# Heavy- and Light-Chain Swaps in an Antibody Fv Against a DUF1905 Domain-Containing Protein

The target is a DUF1905 domain-containing protein from Bacteroidota, possibly one domain of a longer chain: MTEERLLTDKTAVLEKFRGKGGWTFVRLPEIAPKKNSPFGWVRVRGTIDHYKIRSYHLQSMGNGMLFLPVKAGIRNTLKKQAGDIVRIILYEDNTPTEIPEELKHCLQDVPGVYEAFLSYSNGEKKTLINWIYTAKTDKTKVERIVKTINEIHQKIK

The starting antibody Fv, each chain numbered sequentially from its first residue: VH: QVQLVQSGAEVKKPGASVKVSCKVSGYILILLIFHWVRQAPGKGLEWMGGFFPADDITIYAQKFQGRVTMTEDTSTDTAYMELSSLRSEDTAVYYCATQRDDDDTGFELDPWGRGTLVTVSS VL: QSALTQPPSASGSPGQSVTISCTGTSSNIGDYSYVSWYQQHPGKAPKLMIYEDSKRASGVPDRFSGSKSGNTASLTVSGLQAEDEADYYCSSYDENLNAVVFGTGTKVTVL

In silico complex, binder last:
């Protein structure tokens, strides 16, 4: 089992950027930007209260300050808004990519596609999986799976 | 491998807006980070901002904050940059360029589109 | 205003070496960012030559080399050829600005 590095375990107040279309976030001054990783991109997993997050990127607000975006779907589930307190537990996500069985079966249905998907970098695979499974509707999720298969299949023809 | 095809040259009047497109083929769009870089005649390269389709996040250079919008359309594999309130000093070649969205690599822009000339004149 | 400073020009005869400096700060070249180098011929898009300070992009001849020491990156073109006549730009991420920055550019002339 890969042991994840704890980045933070704290309570924090949800803040909101004024005039920027409503980003809600938590400041993370205790977390250093990753060297040679532009835009403060540190891939994390963990929890916001009881809500699990996977394959999330921290963002930079400049001057070496990182933040955690807390998207509307998470806030609606937690019934929280700017000004409310949350408990944030974050680990750096260096774990191997976990491929959902549904996606694995879909990729295996087209010759060569699953093997080609496995050849993508760990970060690329996590990005694709997160993109597919954060779709708001099953229709969009299916469309994203089909698009992924088609693009990979075209590459290997 | 990755190919970027940009929209054609445009002539605009001061105060107008321009929307430049960058169509991607040869790679899954969601795995790319799009950068927009401009170059005024006889001048150097100037970064305008970046768009991260996977995270739906945009970061604009401070100089362009409030005037630039970067978007994408995954159904057409096309990224867009729109610059509003144009002035004569916005006359430049506008490039799209890509970087792989890979946590393990450093920063590099490869490939670049061939550029879109935008001329702003009265 | 560029955050990375390059000499405006450099020149050499065929077969000689030219080294281009790129000077920044700890927020853009020091410990936080890899440096990349781009070649641009007149009327053409920039082309990636060097990434991660010293790695050559695919298809780039080994006469192009990059290095970094402190807040200064360098591009060396050895065995200078006529086709190397172009503008060269360094680039990095600036942690304070949360932005990509480009160098001021260097015109290389082959004499």

Every structure and every outcome described here is computed, not measured.

1. The first design carries three heavy-chain swaps: D to H at position 55 and I to V at position 59, both in CDR-H2, and R to F at position 100 in CDR-H3. In the starting antibody, which is the first reference, D55 hydrogen-bonds to target H57, I59 rests against target F39, and R100 forms a salt bridge with target E124. Predicted binding is reduced, so the reference stands. H55 now leans on H57 and hydrogen-bonds to target K71 through its backbone, V59 keeps F39, and F100 only grazes E124. Phenylalanine cannot pair with a negative charge, which may contribute, but the three swaps are not separated.

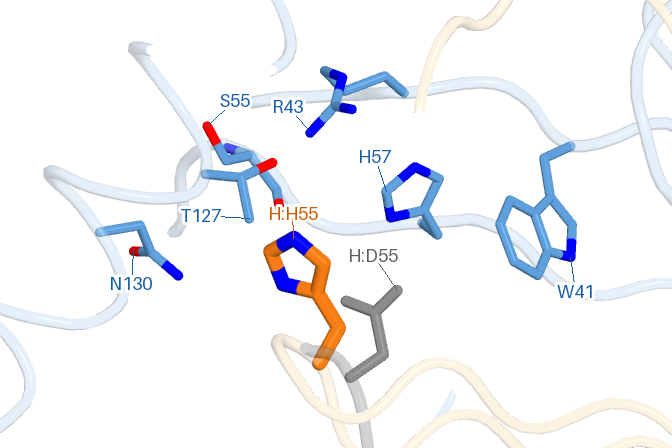
Heavy chain, D to H at position 55, with the old side chain in gray, the new one in orange and target residues, including R43 and H57, in blue. Here and below, any dashes link polar atoms that lie close in one sampled model; only those that persist from model to model count as bonds in the text.

2. Two heavy-chain swaps come next: Y to R at position 27 in CDR-H1 and I to L at position 59 in CDR-H2. Y27 hydrogen-bonds to E124 on a target helix, while I59 sits against F39 in a target loop. Predicted binding is essentially unchanged, and the reference is kept. R27 forms a salt bridge with E124 but also lies near the positive charge of target K155; L59 still covers F39. Attraction and repulsion at position 27 may roughly cancel.

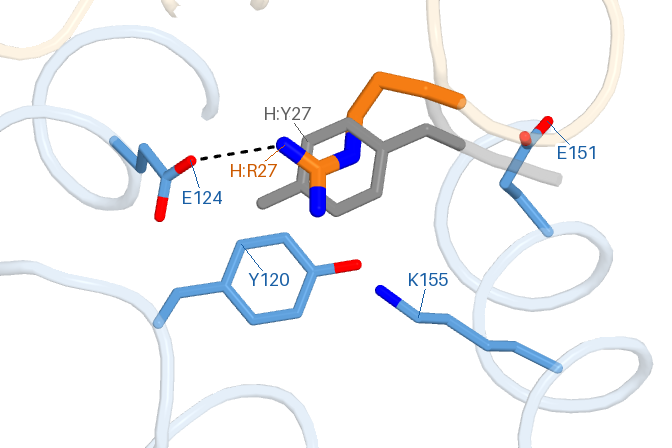
Heavy chain, Y to R at position 27, near target Y120, E124, E151 and K155.

3. This design pairs I to P at heavy position 28, in CDR-H1, with Y to R at light position 93, in CDR-L3. I28 lies against target L128 and E151. Light Y93 covers target P38 and F39 and hydrogen-bonds to the backbone of F39. The model expects weaker binding, and neither swap is carried forward. P28 keeps E151 but loses L128; R93 keeps only its contact with F39. Around them, the light chain's hydrogen bonds to target N36 disappear. Losing tyrosine's aromatic ring and its hydrogen bond is a plausible cost, though the proline may share the blame.

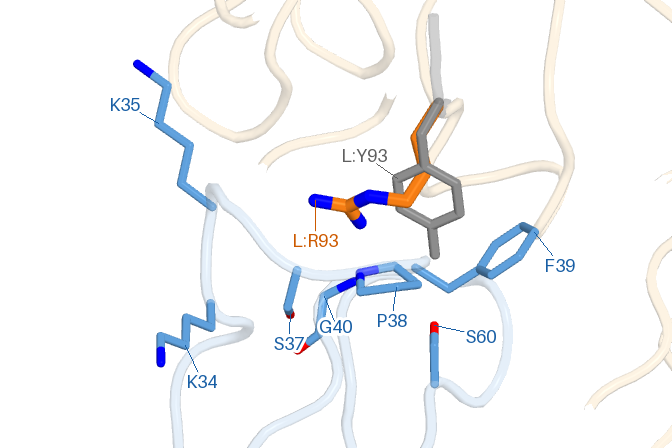
Light chain, Y to R at position 93, near target P38, F39 and S60.

4. Two neighbors in CDR-H1 of the heavy chain change together: I to Y at position 30 and L to G at position 31. I30 rests against target W131, and L31 is surrounded by target Y120, E124, T127 and L128. This design is far less likely to bind, by the model, and the reference does not move. Y30 still meets W131, whereas G31 has no lasting contact with the target. Glycine has no side chain to fill the space leucine occupied, which probably accounts for much of the loss, although the pair was not split.

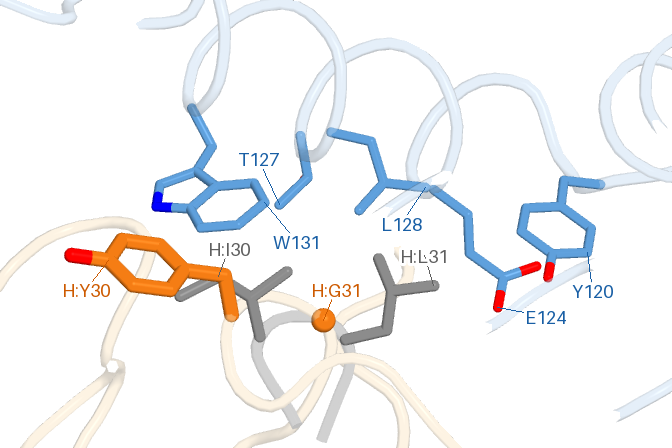
Heavy chain, I to Y at position 30 and L to G at position 31, near target Y120, L128 and W131.

5. The heavy chain now takes T to A at position 58, in CDR-H2, and G to N at position 106, in CDR-H3. T58 makes no lasting contact with the target, and G106 only brushes N36. Predicted binding is improved, and both swaps enter the reference. Yet A58 is as remote from the target as T58 was, and N106 still only brushes N36. Elsewhere, heavy D103 comes to rest on target R43, while heavy T74 loses its backbone hydrogen bond to target K147. These contacts do not explain the gain.

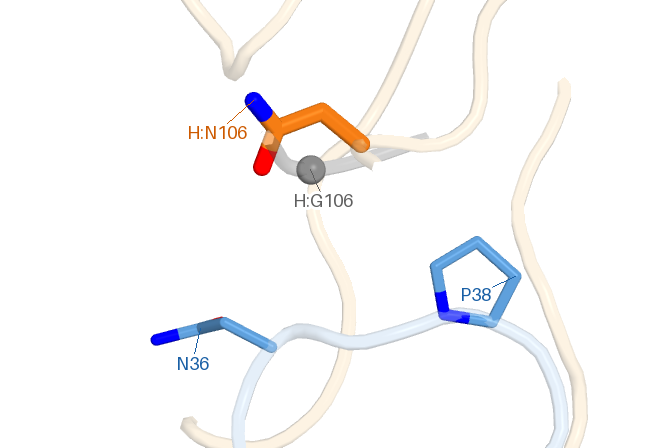
Heavy chain, G to N at position 106, near target N36 and P38.

6. A single swap, N to G at heavy position 106, restores the starting residue in CDR-H3 while A58 stays. N106 has only a glancing contact with target N36. Predicted binding is about the same, and the reference keeps N106. G106 brushes N36 just as lightly, and light E95 newly touches target P33. Since asparagine here can be removed without cost, the previous gain more likely belongs to alanine at position 58.

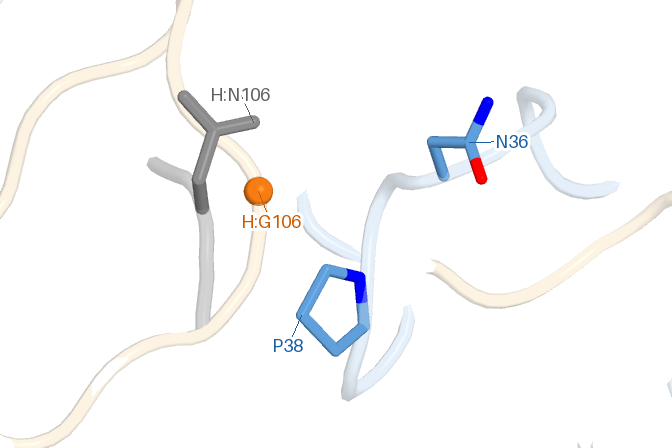
Heavy chain, N to G at position 106, near target N36 and P38.

7. Two more heavy-chain swaps follow: F to I at position 34, in CDR-H1, and D to E at position 56, in CDR-H2. F34 does not reach the target, and D56 makes only slight contact with target W23. The model sees no real difference, so the reference is retained. I34 remains out of reach, and E56 shifts its slight contact to K71. Both swaps preserve the character of the side chain, one greasy and one acidic, at places that contribute little contact.

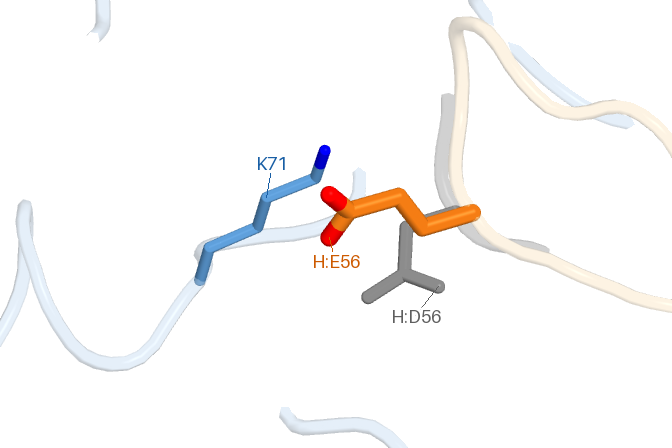
Heavy chain, D to E at position 56, near target K71.

8. Here F becomes M at heavy position 52, in CDR-H2, and D becomes A at light position 31, in CDR-L1. F52 lies against target F39 and W41; light D31 lightly touches K35 and N36. Predicted binding stays level, and neither swap is adopted. M52 holds W41 but lets go of F39, which heavy F107 now covers. A31 has no lasting contact, and light Y32 loses a backbone hydrogen bond to N36. Methionine is also large and hydrophobic, which may be why it is tolerated.

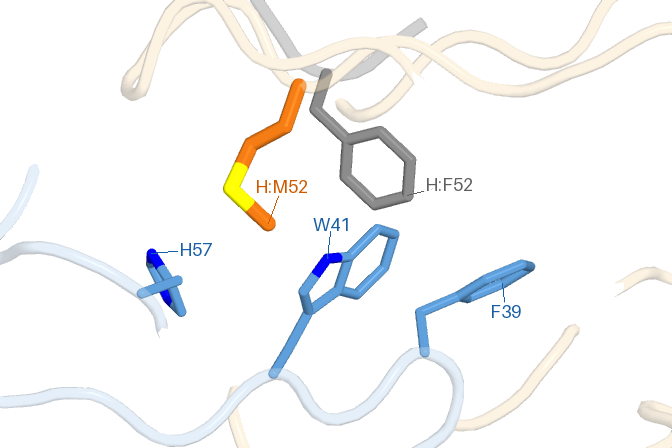
Heavy chain, F to M at position 52, near target F39, W41 and H57.

9. Three swaps fall in CDR-H3 of the heavy chain: D to N at position 101, N to G at position 106 and F to G at position 107. D101 lightly touches target H57, E124 and T127, N106 brushes N36, and F107 rests against P38. Predicted binding is improved, and all three join A58 in the reference. N101 still grazes E124 and T127, while neither glycine holds the target. Heavy I33 moves onto P38 and heavy I57 onto W41, but the salt bridge from R100 to E124 is lost. Position 106 was neutral alone, so the gain points to N101, G107 or both; removing a negative charge near E124 may help.

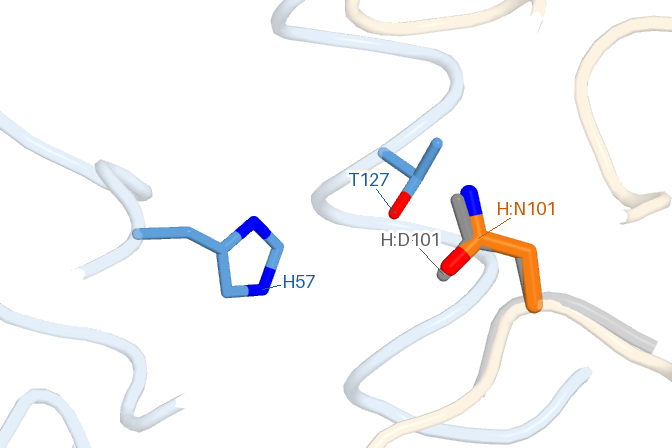
Heavy chain, D to N at position 101, near target H57 and T127.

10. This design combines D to R at heavy position 103, in CDR-H3, with N to D at light position 98, in CDR-L3. D103 forms a salt bridge with target R43, and light N98 hydrogen-bonds to the backbone of target S60. Predicted binding is sharply reduced, and the reference remains in place. R103 lies against W41 and H57, with a backbone hydrogen bond to S37. D98 rests on G62 instead of S60, and light Y93 loses its hydrogen bond to the backbone of F39. The lost polar contacts along the light chain may matter, but the two swaps are not separated.

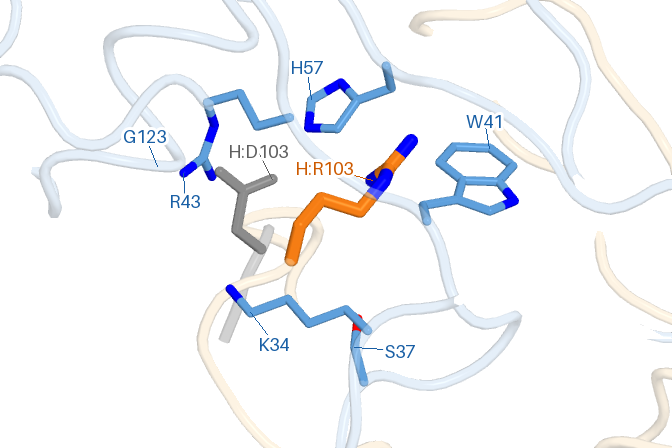
Heavy chain, D to R at position 103, near target S37, W41, R43 and H57.

11. One swap is made, D to Q at heavy position 102 in CDR-H3. D102 hydrogen-bonds to target S121 and lies against E124, despite the negative charge on both. The design is less likely to bind, by the model, and D102 stays in the reference. Q102 merely skims S121 and E124. Removing a charge clash does not pay here, perhaps because the hydrogen bond to S121 is lost with it.

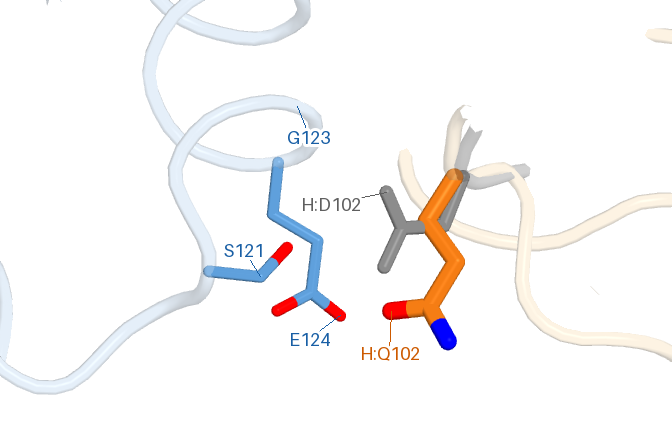
Heavy chain, D to Q at position 102, near target S121, G123 and E124.

12. In CDR-L3 of the light chain, N becomes D at position 96. N96 lies alongside target N63, joined to it backbone to backbone by a hydrogen bond. Predicted binding holds steady, and the reference keeps asparagine. D96 retains both the hydrogen bond and the contact with N63. Because that bond does not involve the side chain, this change would be expected to matter little.

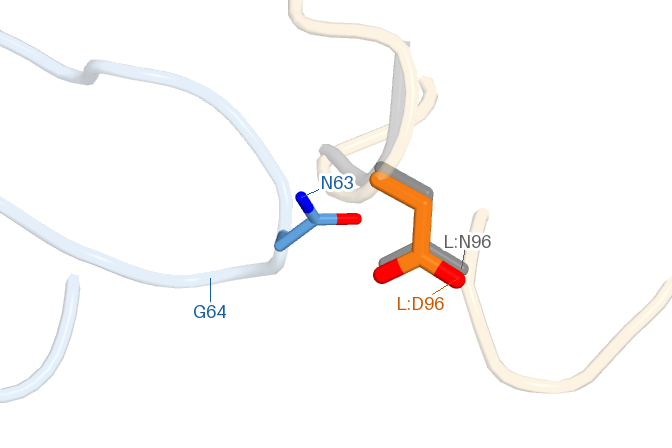
Light chain, N to D at position 96, near target N63 and G64.

13. Heavy position 103 changes again, this time alone, from D to K. D103 forms its salt bridge with target R43. Despite the reversal of charge, predicted binding is about the same, and D103 is retained. K103 lies against W41 and H57 and makes a backbone hydrogen bond to S37, while heavy R100 regains its salt bridge with E124. These new contacts may offset the lost one.

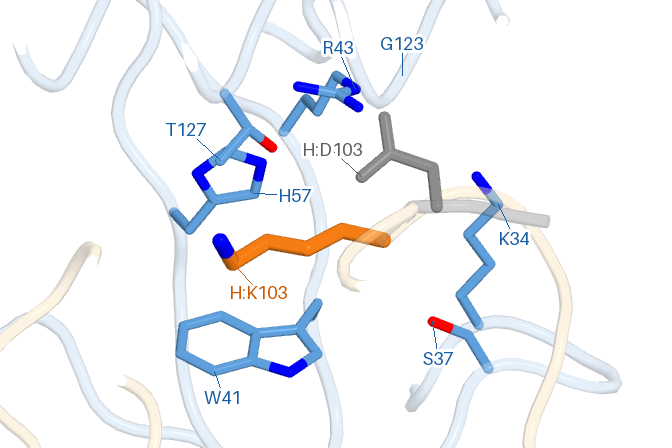
Heavy chain, D to K at position 103, near target S37, W41, R43 and H57.

14. In CDR-H1 of the heavy chain, Y becomes W at position 27. Y27 hydrogen-bonds to target E124. The model again finds no meaningful change, and the reference keeps tyrosine. W27 gives up that bond and lies against Y120 and K155, and R100 pairs with E124. Broader aromatic contact may make up for the missing hydrogen bond.

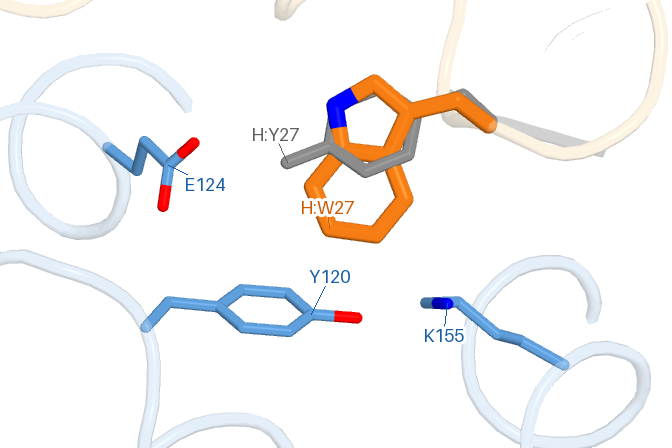
Heavy chain, Y to W at position 27, near target Y120, E124 and K155.

15. Three swaps arrive together: Q to L at heavy position 99 and D to G at heavy position 103, both in CDR-H3, and N to Y at light position 98, in CDR-L3. Q99 touches target P38, D103 pairs with R43, and light N98 hydrogen-bonds to the backbone of S60. Predicted binding is reduced, and the reference is unaltered. L99 loses the target, and G103 only skims K34, R43 and H57. Y98 spreads over F39, S60 and G62 but without the hydrogen bond. Glycine cannot supply the charge that paired with R43, one possible cost among three unseparated swaps.

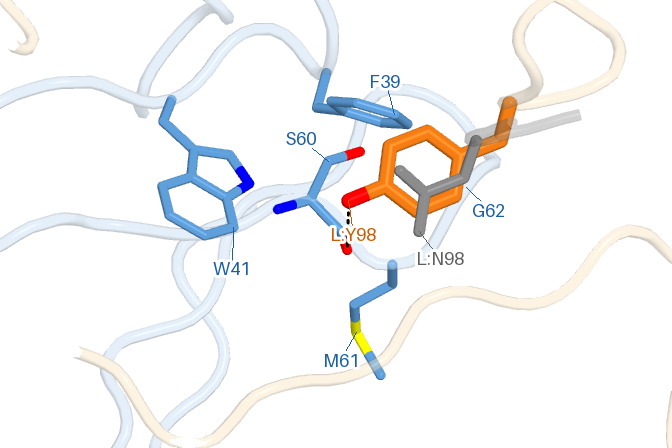
Light chain, N to Y at position 98, near target F39, S60 and G62.

16. Finally, E becomes L at heavy position 108, near the end of CDR-H3. E108 makes no lasting contact with the target. Predicted binding is improved, and L108 enters the reference. It does not touch the target either, but the loop around it does: R100 pairs with E124, and D104 and G106 gain backbone hydrogen bonds to N36, while light Y34 loses its own bond there. Replacing a charge with a hydrophobic side chain may act through the loop, though the contacts do not show how.

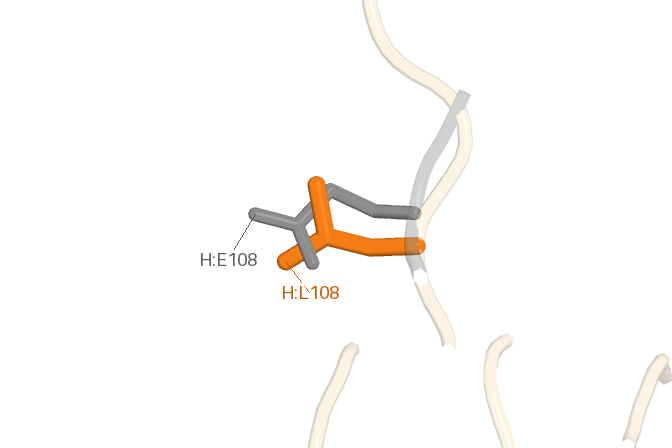
Heavy chain, E to L at position 108, with no target residue close enough to be drawn.

The best design overall is this latest reference, which differs from the start by A58, N101, G107 and L108 in the heavy chain. Its predicted binding is far better than that of the starting antibody, and its interface is modelled with confidence: VH: QVQLVQSGAEVKKPGASVKVSCKVSGYILILLIFHWVRQAPGKGLEWMGGFFPADDIAIYAQKFQGRVTMTEDTSTDTAYMELSSLRSEDTAVYYCATQRNDDDTGGLLDPWGRGTLVTVSS VL: QSALTQPPSASGSPGQSVTISCTGTSSNIGDYSYVSWYQQHPGKAPKLMIYEDSKRASGVPDRFSGSKSGNTASLTVSGLQAEDEADYYCSSYDENLNAVVFGTGTKVTVL

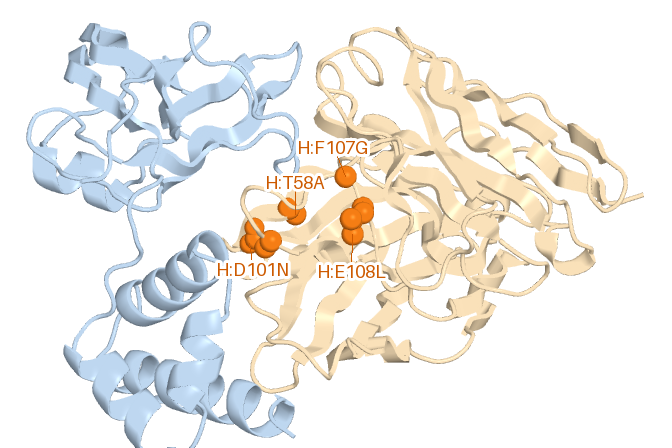
The whole final complex, with the target in pale blue, the binder in pale orange and the side chains that differ from the start as orange spheres.

## What this target wants from a binder

The predictions favor a hydrophobic heavy-chain surface. In CDR-H1, I28, I30 and L31 meet the helical face around L128 and W131, and emptying position 31 is the change to avoid, though its large loss came with a swap at position 30. In CDR-H2, F52 and I59 cover F39 and W41; methionine at 52 and leucine at 59 appear tolerated. Position 27 accepts tyrosine or tryptophan, and arginine was neutral alongside another swap.

CDR-H3 needs polar and charged groups in particular places. Aspartate at 102, beside S121, is favored over glutamine. Arginine at 100 suits E124, and aspartate at 103 suits R43, although lysine at 103 was equally good alone. Asparagine at 101 and glycine at 107 are favored as a pair, while glycine or asparagine serves at 106.

On the light chain, the predictions favor Y93 against F39 and N98 against S60; replacements at both appeared only in weaker designs, always with other swaps. Position 96 works through its backbone and tolerates aspartate.

Positions without target contact still count: A58 and L108 accompany gains that contacts alone do not explain.